User: How does a small helical binder hold a surface that mixes clusters of acidic side chains, exposed loop backbone and a little hydrophobic patch? The target is a bacterial Cache domain-containing protein.

Target: MKKSIACGLFCASLLLPLTGSANEYSGAITKLADTDIKSWISSPEIINAVKAQNQKNSGLTAADINKMDKEWTSEVTQKEKPLIDKVLNNPLSAFLRKKLDDSNGVYTEIFVMDDKGLNVGQSNITSDYWQGDEAKWQQTYAKGPGSINISEVDEDESTQTYQSQLSLPIVDPDTGKAIGAITIGINVNAL

Starting minibinder: QQPANAFAMTPEERAAFEVEMERRLAEMMEEARAEWIADTGRGMTAQEERDTYKELRRIAYHQMMKPERVRLRKNPEYRAWMQQ

A model of the two together, with the target as the first chain:
Amino acid sequence: MKKSIACGLFCASLLLPLTGSANEYSGAITKLADTDIKSWISSPEIINAVKAQNQKNSGLTAADINKMDKEWTSEVTQKEKPLIDKVLNNPLSAFLRKKLDDSNGVYTEIFVMDDKGLNVGQSNITSDYWQGDEAKWQQTYAKGPGSINISEVDEDESTQTYQSQLSLPIVDPDTGKAIGAITIGINVNAL
Amino acid sequence: QQPANAFAMTPEERAAFEVEMERRLAEMMEEARAEWIADTGRGMTAQEERDTYKELRRIAYHQMMKPERVRLRKNPEYRAWMQQ
């Protein structure tokens, strides 16, 4: 069995410093969060949008959330995407796309979640509307201020992209309490 | 030297993952093409195909990885390893 071509591609594209660690970039990502990202995640555009959605959705049941999440996933392959577009076209999402664009390739995606784990705004289409069953929300909003979640590095060989998802609680500056969460995809090759 | 990542996919597991992802992606693309025709009366342009493919590939990847991430987060050995 010869692995010469696969071995060459493996050595050039698959050999992560990544083979010996869950996320060797966690220090650099934490520094980026502390020096850059935390300065803008308490912006009025984020805080006000999360508060408004938390109030609007205060009565939603788990069944309501499940129904909305299934509607979202069914829209992914449709040309008309009314639920997805309602989120993508809101003012918060425009703000997040500008942050993504201004990052010069460091951020790959940004999305903000409310106190139920539902997306409030996002730079790109996400696979789910509801994030409440994932670490990105559970280890940040649910844990409260000061928490951080950094995923392992996701490798996509077909696009040669390497990213880790950084998540942080959205903290209301008036109360000091977590009101939501934010997730930012970090291109580890850009660090 | 850090220890090897015992939780990483093996080359065989990664190959199987890629095969299944391409299968799902082909299925999603077929559905998207059908919806395009139903909505517009025409097929996708080449650019619409490329843009749709790129978007759906990201989504398929996350759909396939989510159960594994959920399972690993419940594993105490994995959580301990992540804290190193």

Expert: It has to balance charge, hydrogen bonding and packing locally. Each round compares a variant with the baseline, the best design so far. All structures and binding outcomes here come from computation, and none is measured at the bench.

User: What about binder aspartate 39 to alanine?

Expert: Asp39, in the first helix, rests against target Lys79, close to the negative Glu80. The variant ranks better and becomes the baseline. Alanine keeps the Lys79 contact as the pose shifts, probably benefiting from reduced charge repulsion.

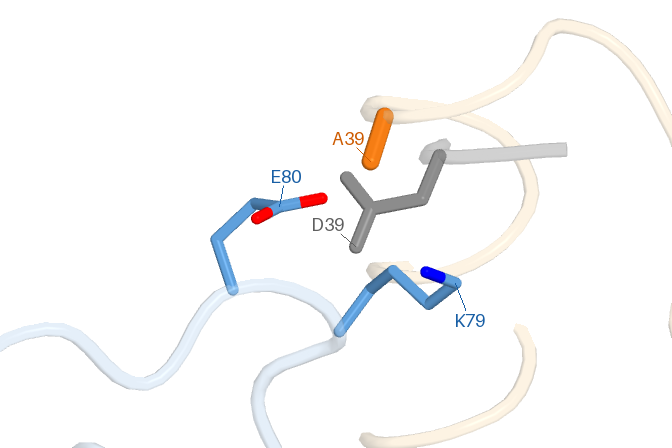
Aspartate 39 to alanine beside target Lys79 and Glu80, with the old side chain gray, the new one orange and target residues blue. The close-ups each come from a single predicted structure, whose polar contacts are dashed; the discussion ignores those that don't recur across predictions.

User: And glutamate 35 to leucine, one turn away?

Expert: Glu35 lies against target Gln78. Leucine is predicted to destabilize the complex and is dropped. It touches both Thr77 and Gln78, but a greasy side chain may suit this polar loop poorly.

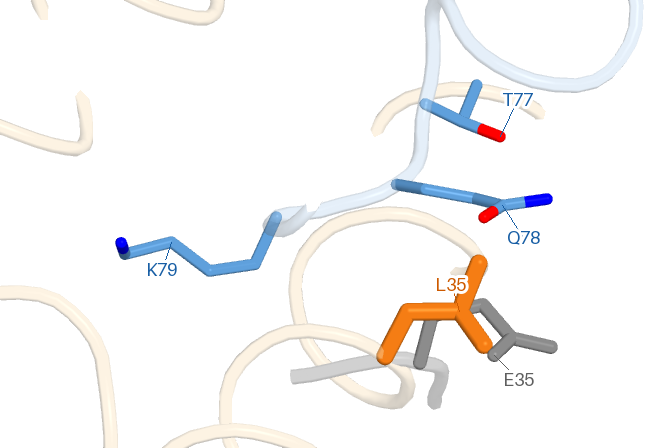
Glutamate 35 to leucine near target Thr77, Gln78 and Lys79.

User: In the second helix, what does lysine 66 to histidine do?

Expert: Lys66 forms salt bridges with target Asp128, Asp133 and Glu134. By the model, the variant is less likely to bind, so lysine stays. Histidine hydrogen-bonds to Asp133 and Glu134, but being shorter and mostly neutral, it probably offsets their charge less well.

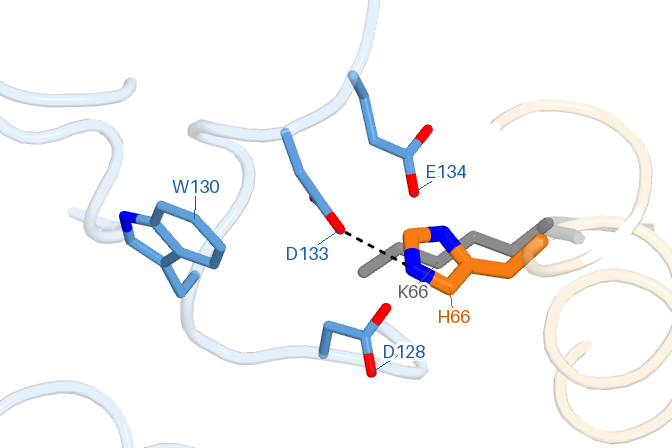
Lysine 66 to histidine among target Asp128, Trp130, Asp133 and Glu134.

User: How about arginine 57 to glutamine?

Expert: Arg57 pairs with target Asp156 and hydrogen-bonds to Ser158. The ranking is about level, and the baseline stands. Glutamine only grazes Ser158, while binder Arg73 gains contact with target Glu134. The salt bridge may be dispensable, or the shifted pose may compensate.

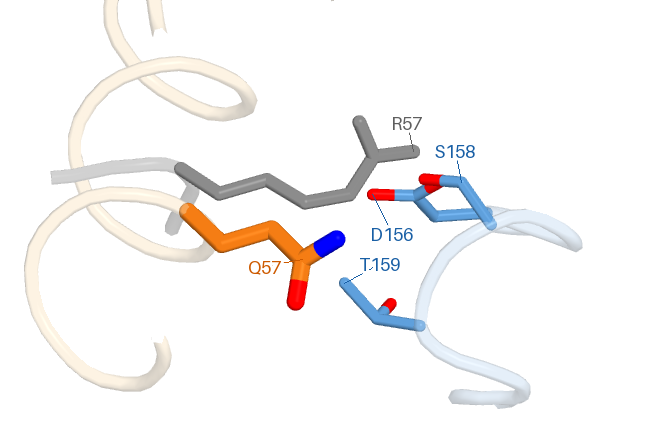
Arginine 57 to glutamine beside target Asp156, Ser158 and Thr159.

User: What if glutamate 13 to tyrosine comes with lysine 66 to leucine?

Expert: Glu13, in the first helix, has no lasting target contact, while Lys66 bridges the acidic cluster. The pair ranks far worse and is discarded. No reliable pose emerges. Lost charge pairing would fit the histidine result, but the two edits cannot be separated.

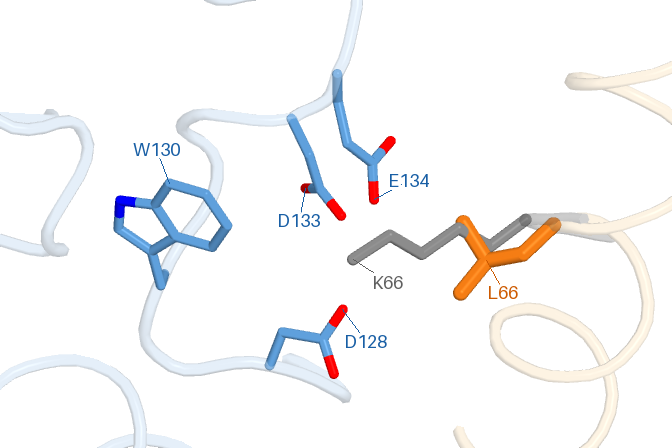
Lysine 66 to leucine, overlaid on the earlier pose, with target Asp128, Trp130, Asp133 and Glu134.

User: And alanine 6 to leucine?

Expert: Ala6 sits in the binder's opening loop without a regular target partner. Binding becomes less likely by the model, so alanine remains. Leucine finds no partner either, and although the pose shifts, the contacts do not explain the loss.

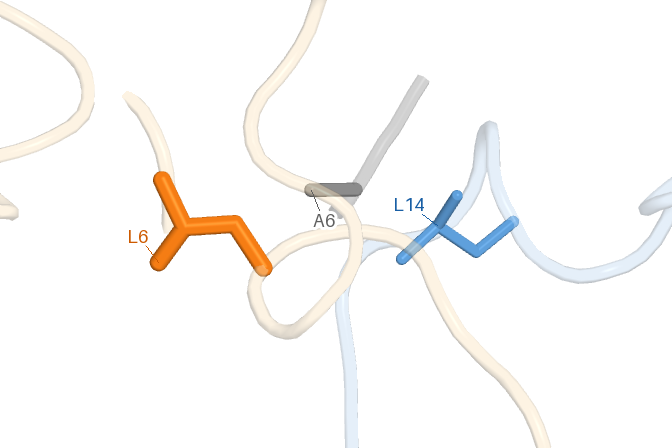
Alanine 6 to leucine near target Leu14, with the old binder overlaid on the new pose.

User: What happens with arginine 73 to glutamate?

Expert: Arg73, in the second helix, leans on target Ala135. The edit is predicted to stabilize the complex greatly and joins the baseline. Glutamate keeps that contact and hydrogen-bonds to Ala135's backbone, while the shifted pose brings binder Met82 against target Ser151. Ala135 begins a short helical stretch, where an exposed backbone NH plausibly favors a carboxylate over arginine.

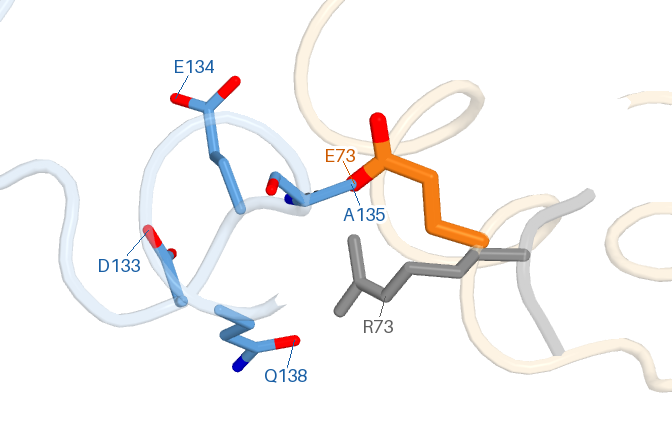
Arginine 73 to glutamate beside target Asp133, Glu134, Ala135 and Gln138.

User: How do alanine 39 to glutamine and isoleucine 59 to threonine fare together?

Expert: Ala39 touches target Lys79, and Ile59, in the second helix, meets Val76 and Ser127. The variant ranks worse, and neither edit is kept. Gln39 adds contact with target Glu80, including a backbone hydrogen bond, Thr59 keeps both partners, and binder Arg57 gains a salt bridge to target Glu157. Threonine may cover hydrophobic Val76 less well, though either edit could be responsible.

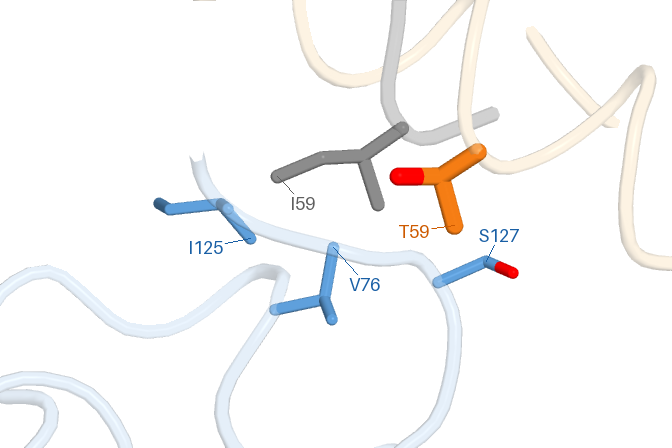
Isoleucine 59 to threonine near target Val76, Ile125 and Ser127.

User: What about histidine 62 to tyrosine?

Expert: His62, on the same helix, brushes target Ser127, Asp154 and Gln163. Predicted stability hardly changes, so histidine stays. Tyrosine hydrogen-bonds to Gln163, and gains elsewhere include a salt bridge from binder Arg58 to target Glu109. These polar contacts may only repay the cost of displacing water.

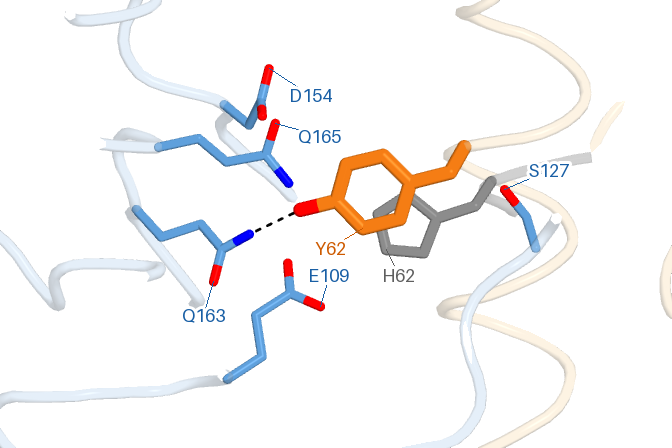
Histidine 62 to tyrosine among target Glu109, Ser127, Asp154, Gln163 and Gln165.

User: And alanine 32 to valine with glutamate 73 to arginine?

Expert: Ala32, in the first helix, touches target Thr77, and Glu73 bonds to the Ala135 backbone. The model makes this variant far less likely to bind, and it is dropped. Valine still meets Thr77, but arginine only skims Ala135 and Gln139, and binder Leu56, Trp81 and Met82 lose contacts. The earlier single edit at position 73 points to the reversal as a likely cause, without clearing valine.

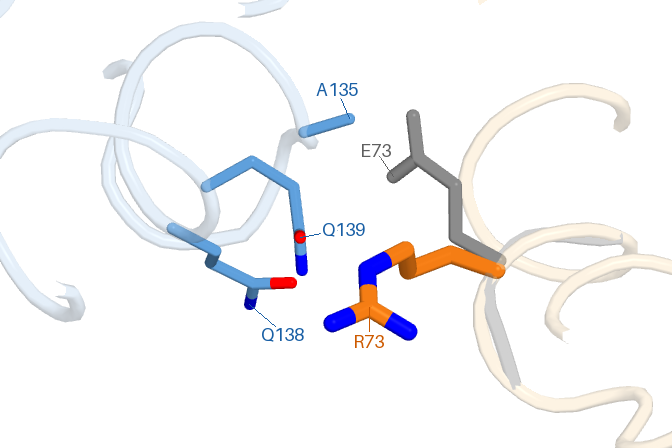
Glutamate 73 to arginine near target Ala135, Gln138 and Gln139, with the old binder overlaid on the new pose.

User: What follows from phenylalanine 7 to tyrosine plus isoleucine 59 to alanine?

Expert: Phe7, in the opening loop, grazes target Leu18, while Ile59 sits against Val76 and Ser127. A large destabilization is predicted, so the baseline holds. Tyr7 has no stable partner, and Ala59 scarcely reaches the target. Binder Arg58 trades its backbone bond with target Ile125 for a salt bridge to Glu109. Lost hydrophobic bulk would fit both position 59 variants, although neither isolates it.

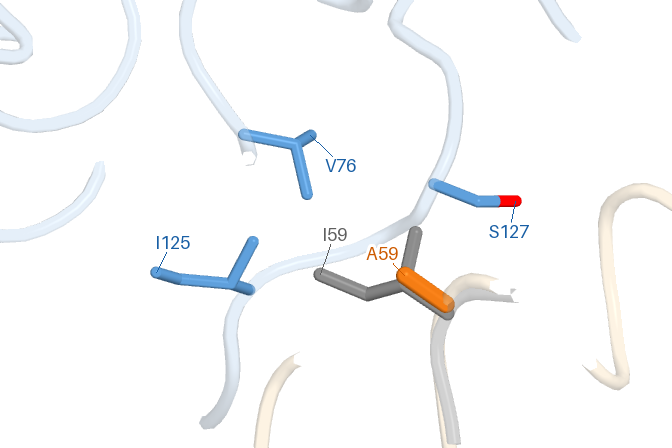
Isoleucine 59 to alanine beside target Val76, Ile125 and Ser127.

User: How about asparagine 5 to arginine?

Expert: Asn5, in the opening loop, hydrogen-bonds to target Glu152. The variant ranks about the same and is not kept. Arginine bonds to the Val153 backbone instead, and binder Phe7 and Met65 reach target Phe10, apparently an even exchange.

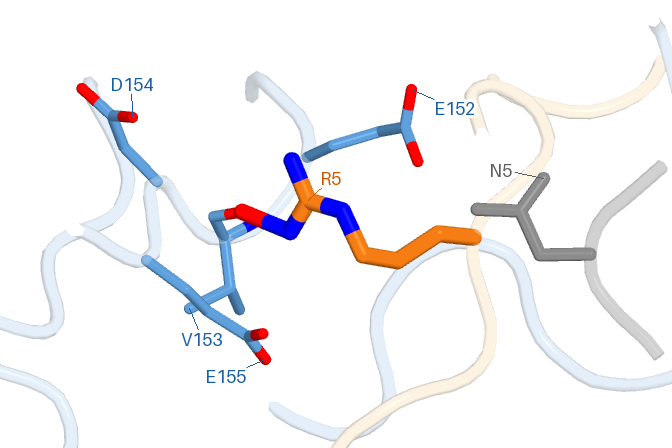
Asparagine 5 to arginine near target Glu152 through Glu155, with the old binder overlaid on the new pose.

User: And glutamine 2 to valine with arginine 69 to glycine?

Expert: Gln2, near the chain's start, lightly touches target Glu24, and Arg69, in the second helix, brushes Glu134. The pair ranks far worse and is set aside. Neither new residue holds a contact, and the binder adopts a different pose. Glycine may loosen the helix and remove useful charge, but its share is unknown.

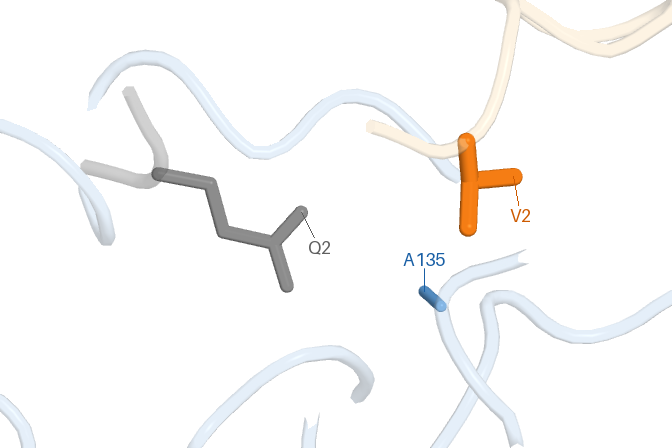
Glutamine 2 to valine, with target Ala135 drawn and the old binder overlaid on the new pose.

User: What does glutamine 84 to methionine do?

Expert: This terminal residue skims the target around Pro17 to Ser26. Binding is about as likely as before, by the model, and glutamine stays. Methionine makes no persistent contact, suggesting those light touches matter little.

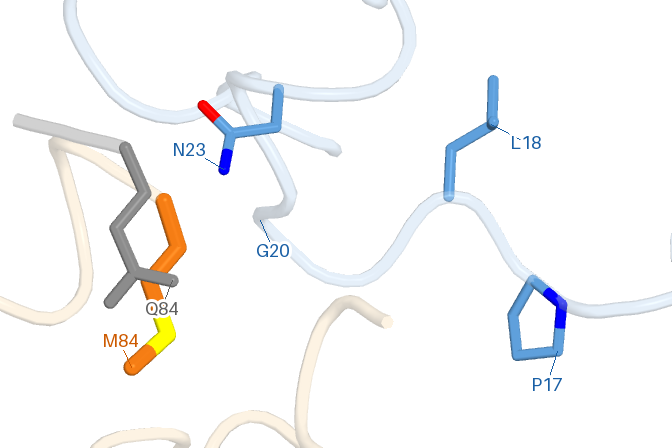
Glutamine 84 to methionine near target Pro17, Leu18, Gly20 and Asn23.

User: What about glutamate 35 to serine with histidine 62 to glutamine?

Expert: Glu35 rests on target Gln78, and His62 grazes Ser127, Asp154 and Gln163. Together the edits are predicted to stabilize the complex, and both enter the baseline. Serine keeps the Gln78 contact and hydrogen-bonds to the backbone of Thr77 and Lys79, while Gln62 retains histidine's faint contacts. A small hydroxyl may fit this loop better than glutamate or leucine, but the gain belongs to the pair.

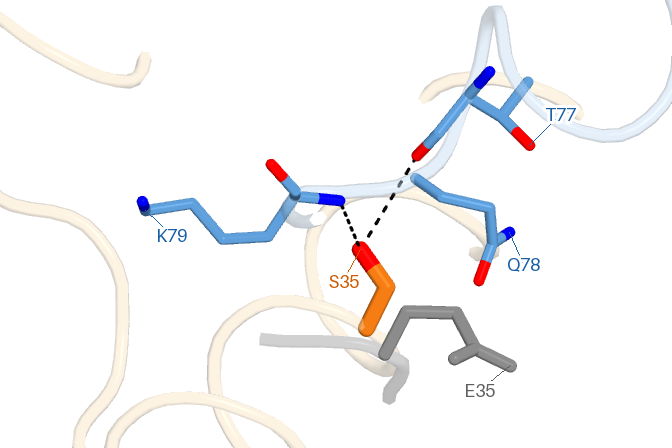
Glutamate 35 to serine beside target Thr77, Gln78 and Lys79.

User: And methionine 28 to glutamine?

Expert: Met28, in the first helix, lies against target Thr77. The ranking barely moves, so methionine remains. Glutamine makes the same contact, suggesting that similar length is enough here.

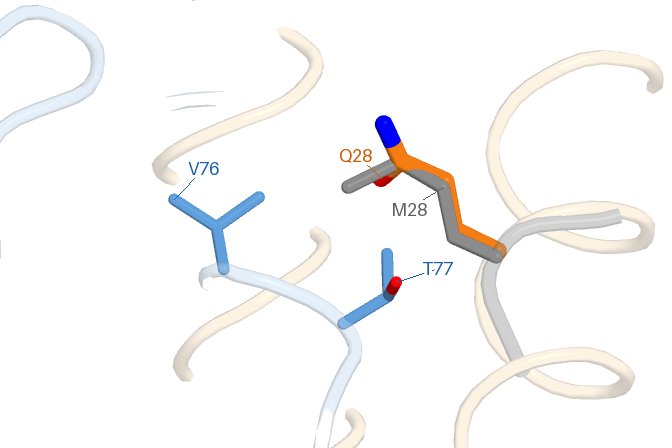
Methionine 28 to glutamine near target Val76 and Thr77.

User: Which design ranks best overall?

Expert: It carries glutamate 35 to serine, aspartate 39 to alanine, histidine 62 to glutamine and arginine 73 to glutamate. It ranks far better than the start, with a confidently predicted interface.

Final minibinder: QQPANAFAMTPEERAAFEVEMERRLAEMMEEARASWIAATGRGMTAQEERDTYKELRRIAYQQMMKPERVRLEKNPEYRAWMQQ

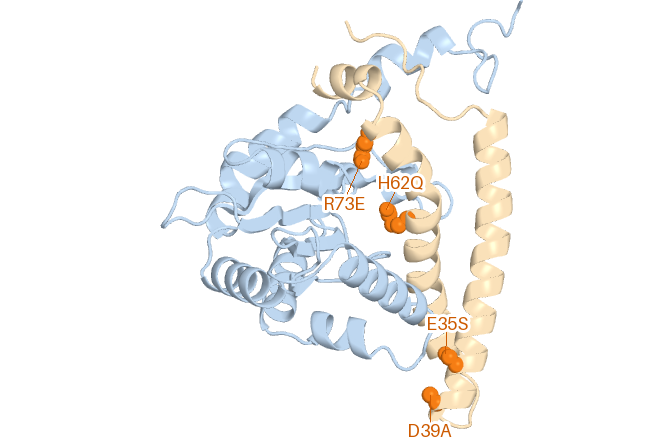
The final complex, with the target pale blue, the binder pale orange and side chains that differ from the start as orange spheres.

User: What does this target want from a binder?

Expert: The predictions favor charge matched to each local patch. Binder position 66 prefers lysine, facing target Asp128, Asp133 and Glu134. Yet position 73 prefers glutamate, which bonds to the target's Ala135 backbone despite lying near Glu134. At binder position 39, neutral alanine suits target Lys79 and Glu80 better than aspartate.

Paired edits give less certain support for a bulky hydrophobic residue at binder position 59 against target Val76 and Ile125, for serine at 35 alongside glutamine at 62, and for keeping binder Arg69, which pairs with target Glu134 in the final design. Binder positions 5, 28, 57, 62 and 84 each tolerate a substitution.

The predictions argue against neutralizing position 66, placing arginine at 73 or leucine at 6 or 35, and, more tentatively, shrinking position 59 or putting glycine at 69.